# Fitting a helical minibinder to an ATP-binding protein

How does a small protein grip a surface where acidic side chains surround patches of aromatic and aliphatic carbon? Covering the carbon is favorable, but taking water away from a charge is costly unless a partner replaces it. That is the problem posed by our target, an ATP-binding protein from Ktedonobacterales.

Here is the target sequence: MFPMKKLLIICGISFAGKSTLARALTERFHYPEVDVDEVKYELYGSAIQDEELRPEDWERTYAETDQRIEHYLQAGKSVVDASRYFTKQERELARRIAMSQNAELVTIFVDTPKAVAQQRLLANRENPARRNVTDADFAAILEAMEPPTADEQPLVLPYGEQIEHWIARNISALS

And here is our starting binder, with 79 residues and three helices: SEEEKKLLEKFRAKKKIFSRLLLIRKEFFKDNPEQSKLVDKTAEVMDKAAKTGSPKDIKEFLKLFKEIEKKYREEAKKQ

Computed backbone of the complex, before any changes:
Amino acid sequence: MFPMKKLLIICGISFAGKSTLARALTERFHYPEVDVDEVKYELYGSAIQDEELRPEDWERTYAETDQRIEHYLQAGKSVVDASRYFTKQERELARRIAMSQNAELVTIFVDTPKAVAQQRLLANRENPARRNVTDADFAAILEAMEPPTADEQPLVLPYGEQIEHWIARNISALS
Amino acid sequence: SEEEKKLLEKFRAKKKIFSRLLLIRKEFFKDNPEQSKLVDKTAEVMDKAAKTGSPKDIKEFLKLFKEIEKKYREEAKKQ
């Protein structure tokens, strides 16, 4: 069985560890990564605030991000996106993109407890290692988050499992 | 007006997620002209509410957003 090219989507609440897992996948498998926030800054400048973006600006940002995914898949490359996909509808859109490009959708859920993610948010305010998230944004994502259902066949990274061990036991689905 | 201040704070805090949800609902309803127009109208009312900060405009937005989400739930069940 030759592995199909893959669209790997990583979902979970803010500060769950999605970026850490995405980096591990891109480094291990040499997969390119797309990030909706990087596309946003490329289109509108790095100083742009989310309050300044209109719905049509988000539409353009999402469309450009999707086009980058499609271009990687058309080139025969698997691609990682950990920057979206909080809702089932968003994951269904990713599934349609993967199908249209004859690629496999791999849905990955980073299952980190809310309390742990919140501790990481607070720790990041004291010693920033990444972009801060306001309490309101954290709460909004938490409220909007729809964990994958069984029919989506997610690969679940449980809290406390080392990423390298998890990758090894799921290697056939990831590579 | 403490209630109105809280309404504005909650609206501003959620504006990013509202914007992203409206985007994905527009894609869901792209072949439904009536619902597509409702999504566009709702986005316009959201922009107005953000500019004015008016409780009236925020409440109008929230009413329209609820209508979109209700129709989404109904149609999504049909698969």
């Amino acid at each position: 069985m030759f592995p199909m090219k893959k669209l790997l989507i990583i979902c979970g609440i803010s500060f769950a560890g999605k970026s850490t897992l995405a980096r591990a996948l891109t480094e291990r498998f040499h997969y390119p990564e797309v990030d909706v926030d990087e596309v946003k800054y490329e289109l509108y400048g790095s100083a742009i605030q989310d309050e300044e973006l209109r719905p049509e600006d988000w539409e353009r940002t999402y469309a450009e991000t999707d086009q980058r995914i499609e271009h990687y898949l058309q080139a025969g490359k698997s691609v990682v996106d950990a920057s979206r996909y909080f809702t089932k509808q968003e994951r269904e859109l990713a599934r349609r993109i993967a199908m249209s490009q004859n690629a496999e959708l791999v849905t990955i859920f980073v299952d980190t407890p809310k309390a742990v993610a919140q501790q990481r948010l607070l720790a990041n305010r004291e010693n920033p290692a990444r972009r801060n998230v306001t309490d309101a944004d954290f709460a909004a994502i938490l409220e909007a988050m729809e964990p994958p259902t069984a029919d989506e066949q997610p690969l679940v990274l449980p809290y406390g499992e080392q990423i390298e061990h998890w990758i090894a036991r799921n290697i056939s689905a990831l590579s | 007006s403490e209630e109105e201040k809280k309404l504005l704070e909650k609206f501003r805090a959620k504006k990013k997620i509202f914007s992203r949800l409206l985007l994905i609902r527009k894609e869901f309803f792209k072949d439904n002209p009536e619902q597509s127009k409702l999504v566009d109208k709702t986005a316009e009312v959201m922009d107005k509410a953000a500019k004015t900060g008016s409780p009236k405009d925020i409440k109008e937005f929230l009413k329209l957003f609820k209508e979109i989400e209700k129709k989404y739930r109904e149609e999504a069940k049909k698969q």

Every structure and outcome we discuss is computed, not measured. Each design makes replacements in the best binder so far, which I call the working design.

## Along the first helix

We begin with K15→E/I24→S. According to the structural model, this pair greatly decreases binding. Originally, K15 hydrogen-bonds to the backbone of target L53, and I24 rests against target Q89 and E90. The variant cannot be placed reliably, so we have no new contacts to compare and cannot separate the replacements. We keep the starting binder.

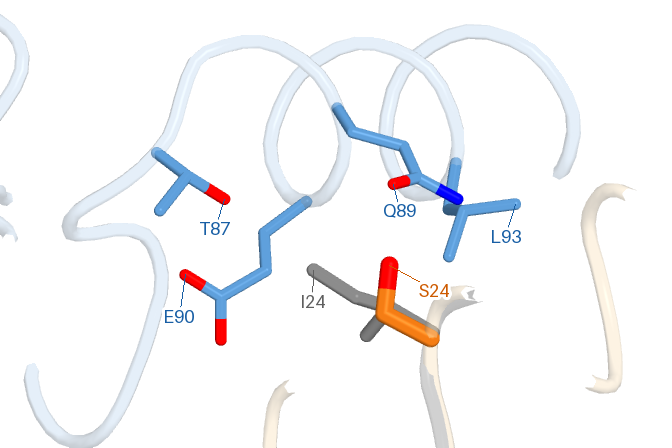
I24→S is laid onto the earlier pose near target T87, Q89, E90 and L93, with the old side chain gray, the new orange and the target's residues blue. These views use one predicted model apiece and draw its polar contacts as dashes; the text goes by what most predictions agree on, which may be fewer bonds.

With S19→F, the binder is predicted to bind more strongly. Serine touches target W58, while phenylalanine reaches both W58 and P55. Covering these rings with a nonpolar side chain plausibly outweighs the hydrogen bonds lost elsewhere. F19 enters the working design.

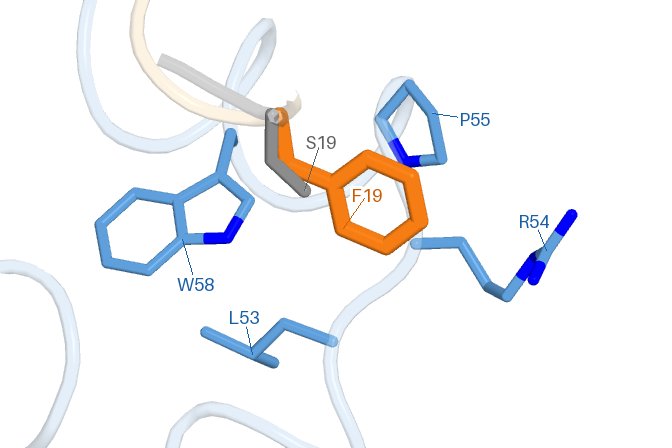
S19→F is shown with target L53, R54, P55 and W58.

R73→K, over in the third helix, makes computed binding essentially no different. Neither side chain has a lasting contact with the target, and the charge is conserved. We keep arginine.

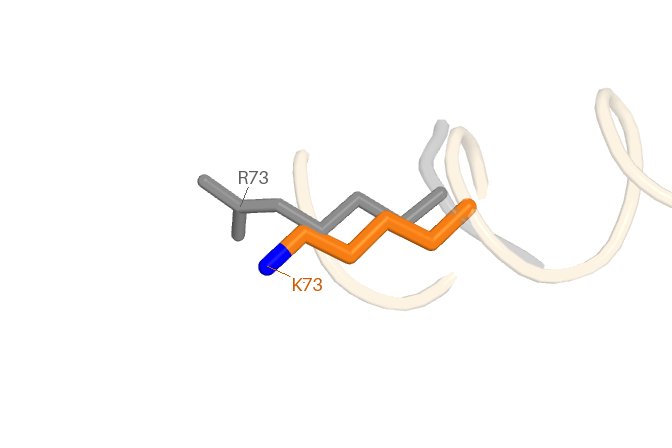
R73→K is shown with no target residue close enough to draw.

Per the model, A13→L, back in the first helix, probably impairs recognition severely. Alanine fits against target A136 and D137. Leucine keeps only A136, and binder I17 loses target I141. I infer that the helix lies too close here to accommodate extra bulk. Alanine stays.

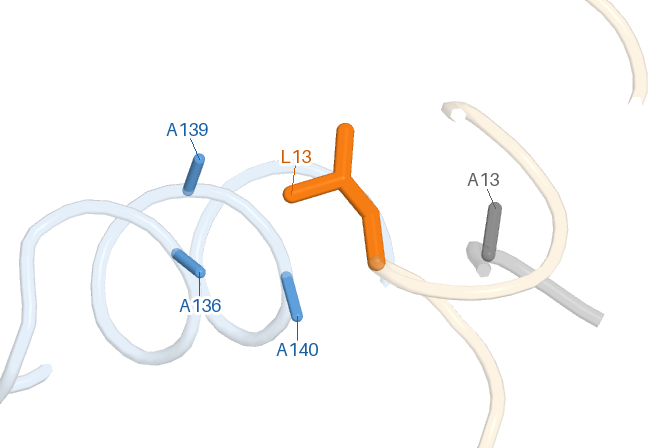
A13→L is shown with target A136, A139 and A140.

K14→Y/L23→Y/D57→Y yields a tighter binder in the prediction. K14's salt bridge with target E143 becomes a hydrogen bond, and the tyrosine lies against target A140 and E143. Y23 keeps leucine's contact with target E59 and adds P55. Position 57, in the third helix, engages nothing on the target steadily, before or after. Broader aromatic packing may help, although hydrogen bonds also appear elsewhere and no replacement is isolated. All three carry forward.

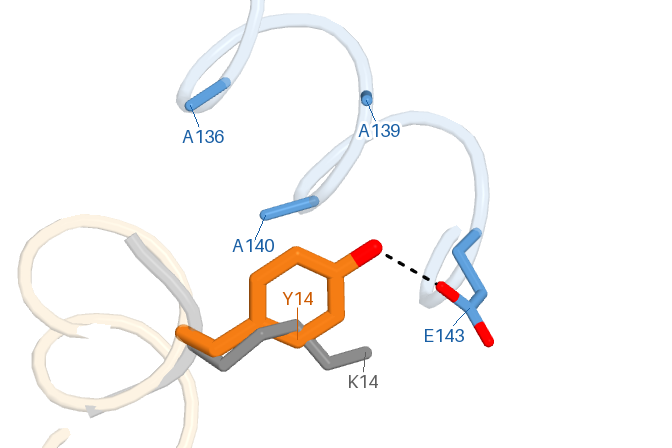
K14→Y is shown with target A136, A139, A140 and E143.

## The aromatic patch and its acidic rim

Modeling suggests that, upon F19→P/L22→I/R25→I, the binder loses affinity. Position 19 trades target R54 and P55 for W58, position 22 lets go of target P55, and position 25 loses its hydrogen bond to target Q89. The pose shifts too. Proline lacks a backbone amide hydrogen and may distort the first helix, but any of these losses could contribute. The working design stands.

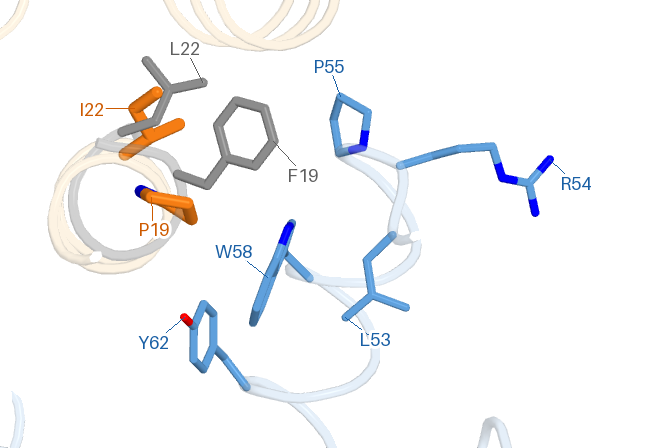
F19→P/L22→I is shown with target R54, P55, W58 and Y62.

According to the model, R20→Y/F28→V, also in the first helix, sharply decreases binding. R20 hydrogen-bonds to target Y62 and the backbone of target S83. Tyrosine keeps the former and adds aromatic packing, but loses the latter. Position 28 touches target Q89 either way. Perhaps packing cannot replace arginine's polar reach, though the smaller valine may also matter. We take neither.

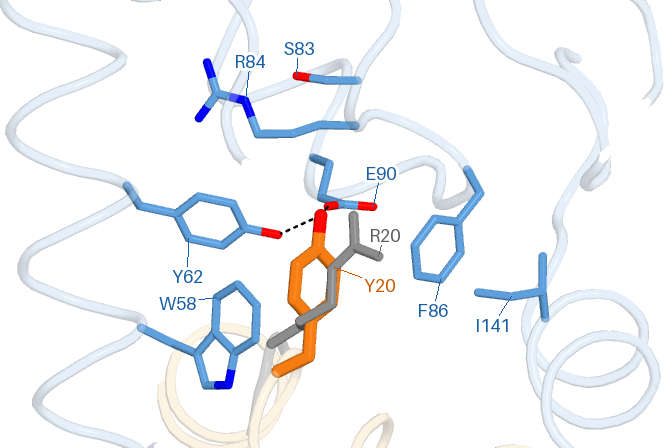
R20→Y is shown with target W58, Y62, S83 and F86.

If we make E9→Q/K16→M/R25→E along the same helix, the binder is expected to bind far less strongly. Position 9 loses its hydrogen bond to target T134. Position 16 gives up target D50 and a salt bridge with D137 to touch I141, while position 25 still bonds to target Q89. The binder shifts, and removing positive charge may suit this acidic surface poorly. We discard the set.

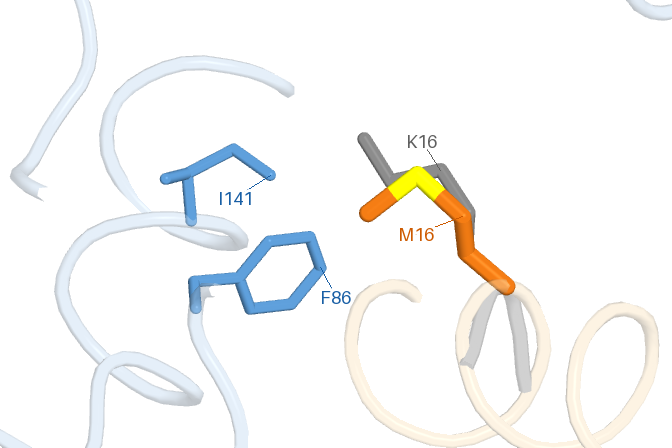
K16→M is shown with target F86 and I141.

K16→N alone leaves predicted binding about the same. Asparagine still touches target D50 but forfeits the salt bridge with target D137. That bridge therefore seems dispensable, which cautions us against blaming the previous result on its loss alone. The working design retains lysine.

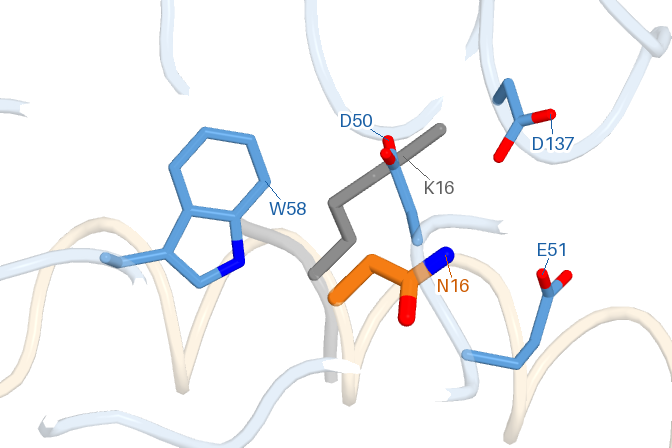
K16→N is shown with target D50, E51, W58 and D137.

Per the model, F19→L probably leaves recognition intact. Leucine loses target R54 but keeps P55, which neither serine nor proline reaches from this position. A sizable, helix-compatible hydrophobic residue appears sufficient, aromatic or not. We continue with phenylalanine.

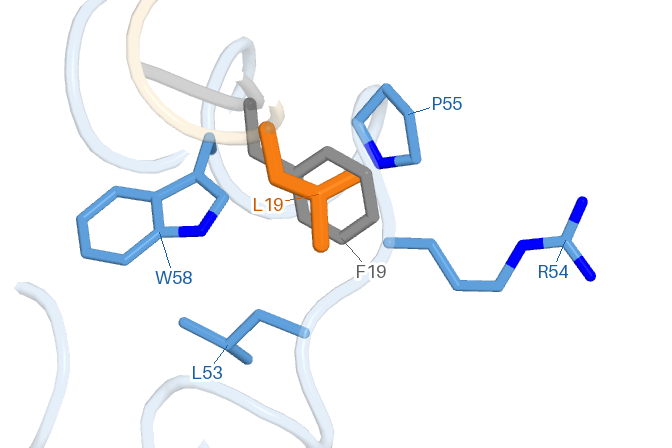
F19→L is shown with target L53, R54, P55 and W58.

## Across the main binding face

R25→Y/R73→K yields a binder that is modeled as tighter. Position 25 exchanges its hydrogen bond with target Q89 for a glancing touch, and position 73 loses its bonds to the backbone of target E143 and A144. Those losses do not explain a gain. The shifted pose might, since binder K10 now pairs with target E143 and binder K16 meets target W58. We adopt both replacements.

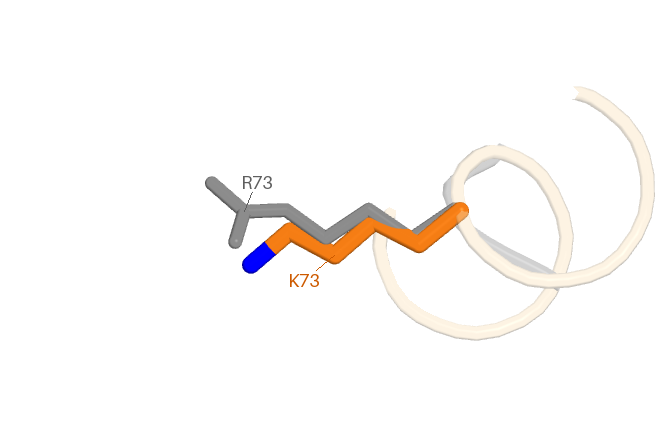
R73→K is shown with the old binder laid onto the new pose and no target residue near enough to draw.

Modeling suggests that, upon Y23→A/Y25→R, the binder loses a great deal of affinity. In the working design, Y23 lies against target Y62, A63, D66 and L93 and hydrogen-bonds to D66. Alanine instead meets target W58 and E59 as the binder moves. Position 25 only grazes the target in either form. Losing the ring at 23 is a likely cause, though untested alone. Both tyrosines remain.

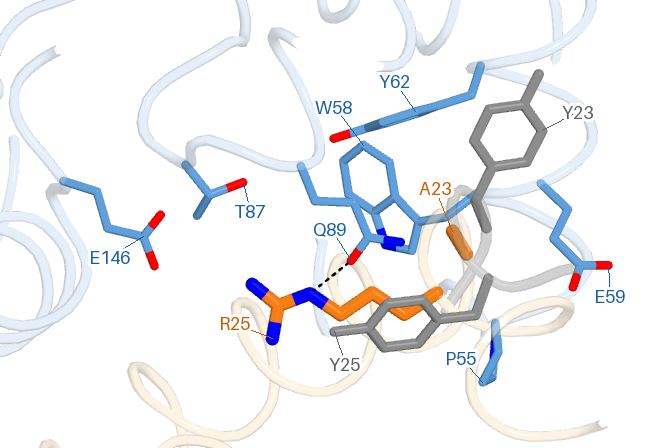
Y23→A/Y25→R is shown with target W58, E59, Y62, T87, Q89 and E146.

According to the structural model, K16→R/I24→Q greatly decreases binding. Arginine keeps the salt bridge with target D50 and adds one with D137, but leaves W58. Glutamine replaces isoleucine's packing on target E90 and L93 with hydrogen bonds to T87 and the E90 backbone, in an altered pose. These polar contacts may not repay the cost of shedding water. Neither replacement is kept.

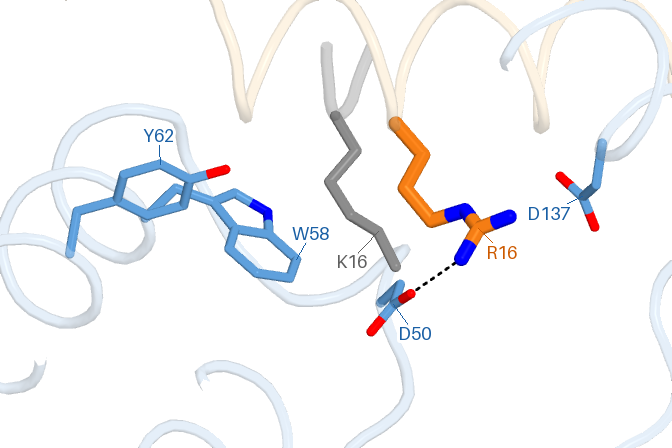
K16→R is shown with target D50, W58, Y62 and D137.

With K16→G/I17→V/D40→N, the binder is predicted to bind less strongly. Glycine loses lysine's contacts with target D50 and W58. Valine keeps target A144 but no longer reaches A140 or I141. In the second helix, N40 removes a negative charge near target E59. Any relief seems outweighed by thinner packing or a more flexible first helix, and we leave the working design unchanged.

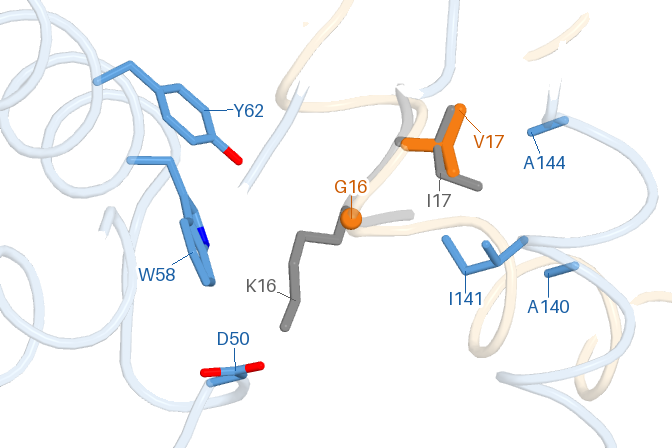
K16→G/I17→V is shown with target D50, W58, Y62, A140, I141 and A144.

## The flanks of the interface

L22→Y/A43→L makes computed binding stronger. L22 has no stable contact at this stage, whereas tyrosine settles against target P55. In the second helix, A43 rests on that same proline, while leucine only brushes it and target R54. The pose shifts, and binder K16 trades its salt bridge with target D50 for E51 and D137. The benefit may come from this rearrangement as a whole. Both replacements carry forward.

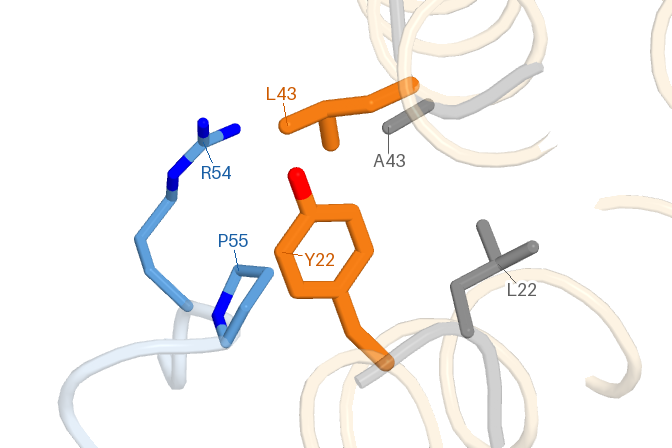
L22→Y/A43→L is shown with target R54 and P55.

Per the model, K37→E probably leaves recognition about as it is. This second-helix position makes no persistent target contact with either charge, which may be why the reversal is tolerated. We keep lysine.

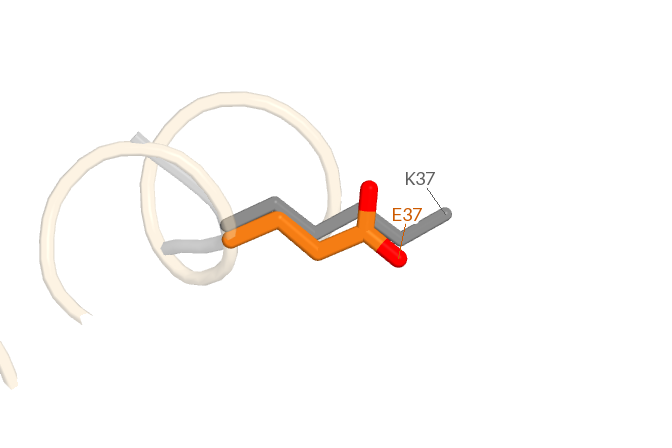
K37→E is shown with no target residue close enough to draw.

E69→L/A76→V, in the third helix, yields a binder predicted to be roughly equivalent to the working design. Leucine removes a negative charge beside target E143 and nestles against E143 and A144. Valine firms up alanine's faint contact with target K88. Meanwhile, binder K73 loses target E146, perhaps offsetting these gains. The pair is not adopted.

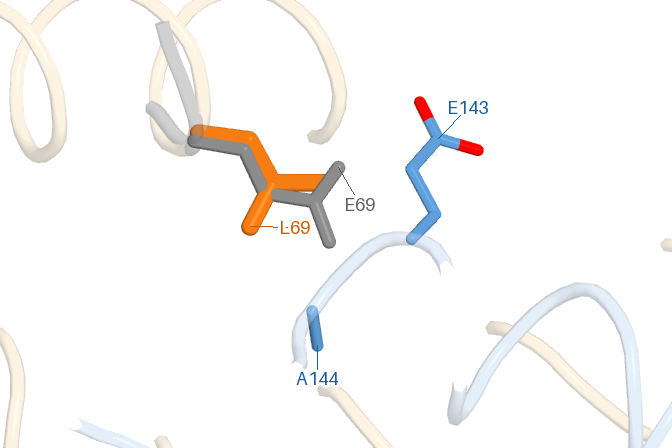
E69→L is shown with target E143 and A144.

Modeling suggests that, upon M46→A/E69→L, the binder gains affinity. L69 again replaces a likely repulsion with packing against target E143 and A144, and alanine removes the second helix's marginal contact between M46 and target R54. Since the previous design also contains L69, the difference lies in adding A46 or omitting V76, and the contacts do not tell us which. We keep both replacements.

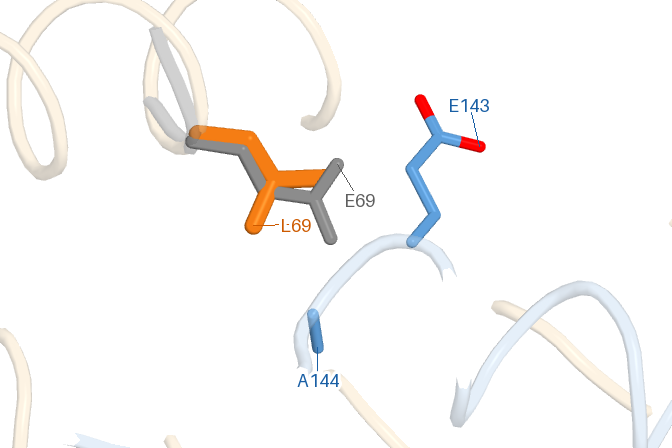
E69→L is shown beside target E143 and A144.

## What this surface asks of a binder

That design is the best overall, with predicted binding far stronger than at the start. It carries K14→Y/S19→F/L22→Y/L23→Y/R25→Y/A43→L/M46→A/D57→Y/E69→L/R73→K.

Here is its sequence: SEEEKKLLEKFRAYKKIFFRLYYIYKEFFKDNPEQSKLVDKTLEVADKAAKTGSPKYIKEFLKLFKEILKKYKEEAKKQ

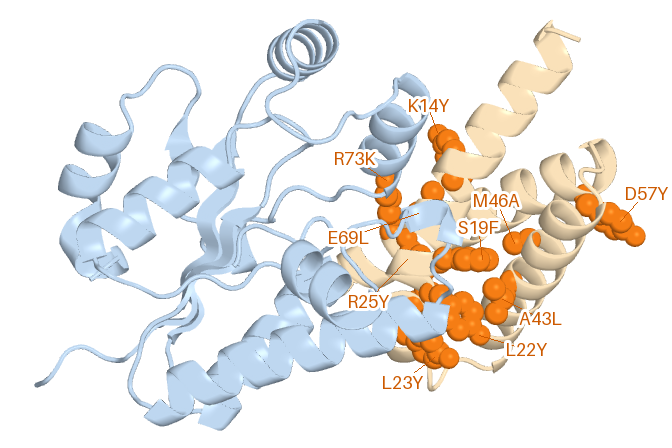
The whole complex shows the target in pale blue and the binder in pale orange, with side chains that differ from the start as orange spheres.

The predictions favor an interface carried by the binder's first helix. Single replacements support a small residue at 13, against target A136 and D137, and phenylalanine or leucine at 19, against target P55. Grouped replacements suggest, less certainly, tyrosines at 14, 22 and 23, isoleucines at 17 and 24, and arginine at 20 to reach target Y62 and S83.

Around this core, binder R12 and K16 meet target E51 and D137, although asparagine is tolerated at 16 in an earlier pose. Binder E27 and D47 pair with target R96 and R54, respectively, and the third helix contributes through L69, Y72 and K73.

The predictions disfavor bulk at 13, along with combinations that put proline or glycine in the first helix, strip the ring from 23, or make 24 polar. Above all, they favor side chains sized to cover the target's nonpolar patches, and an extra hydrogen bond or salt bridge is no guarantee of stronger modeled binding.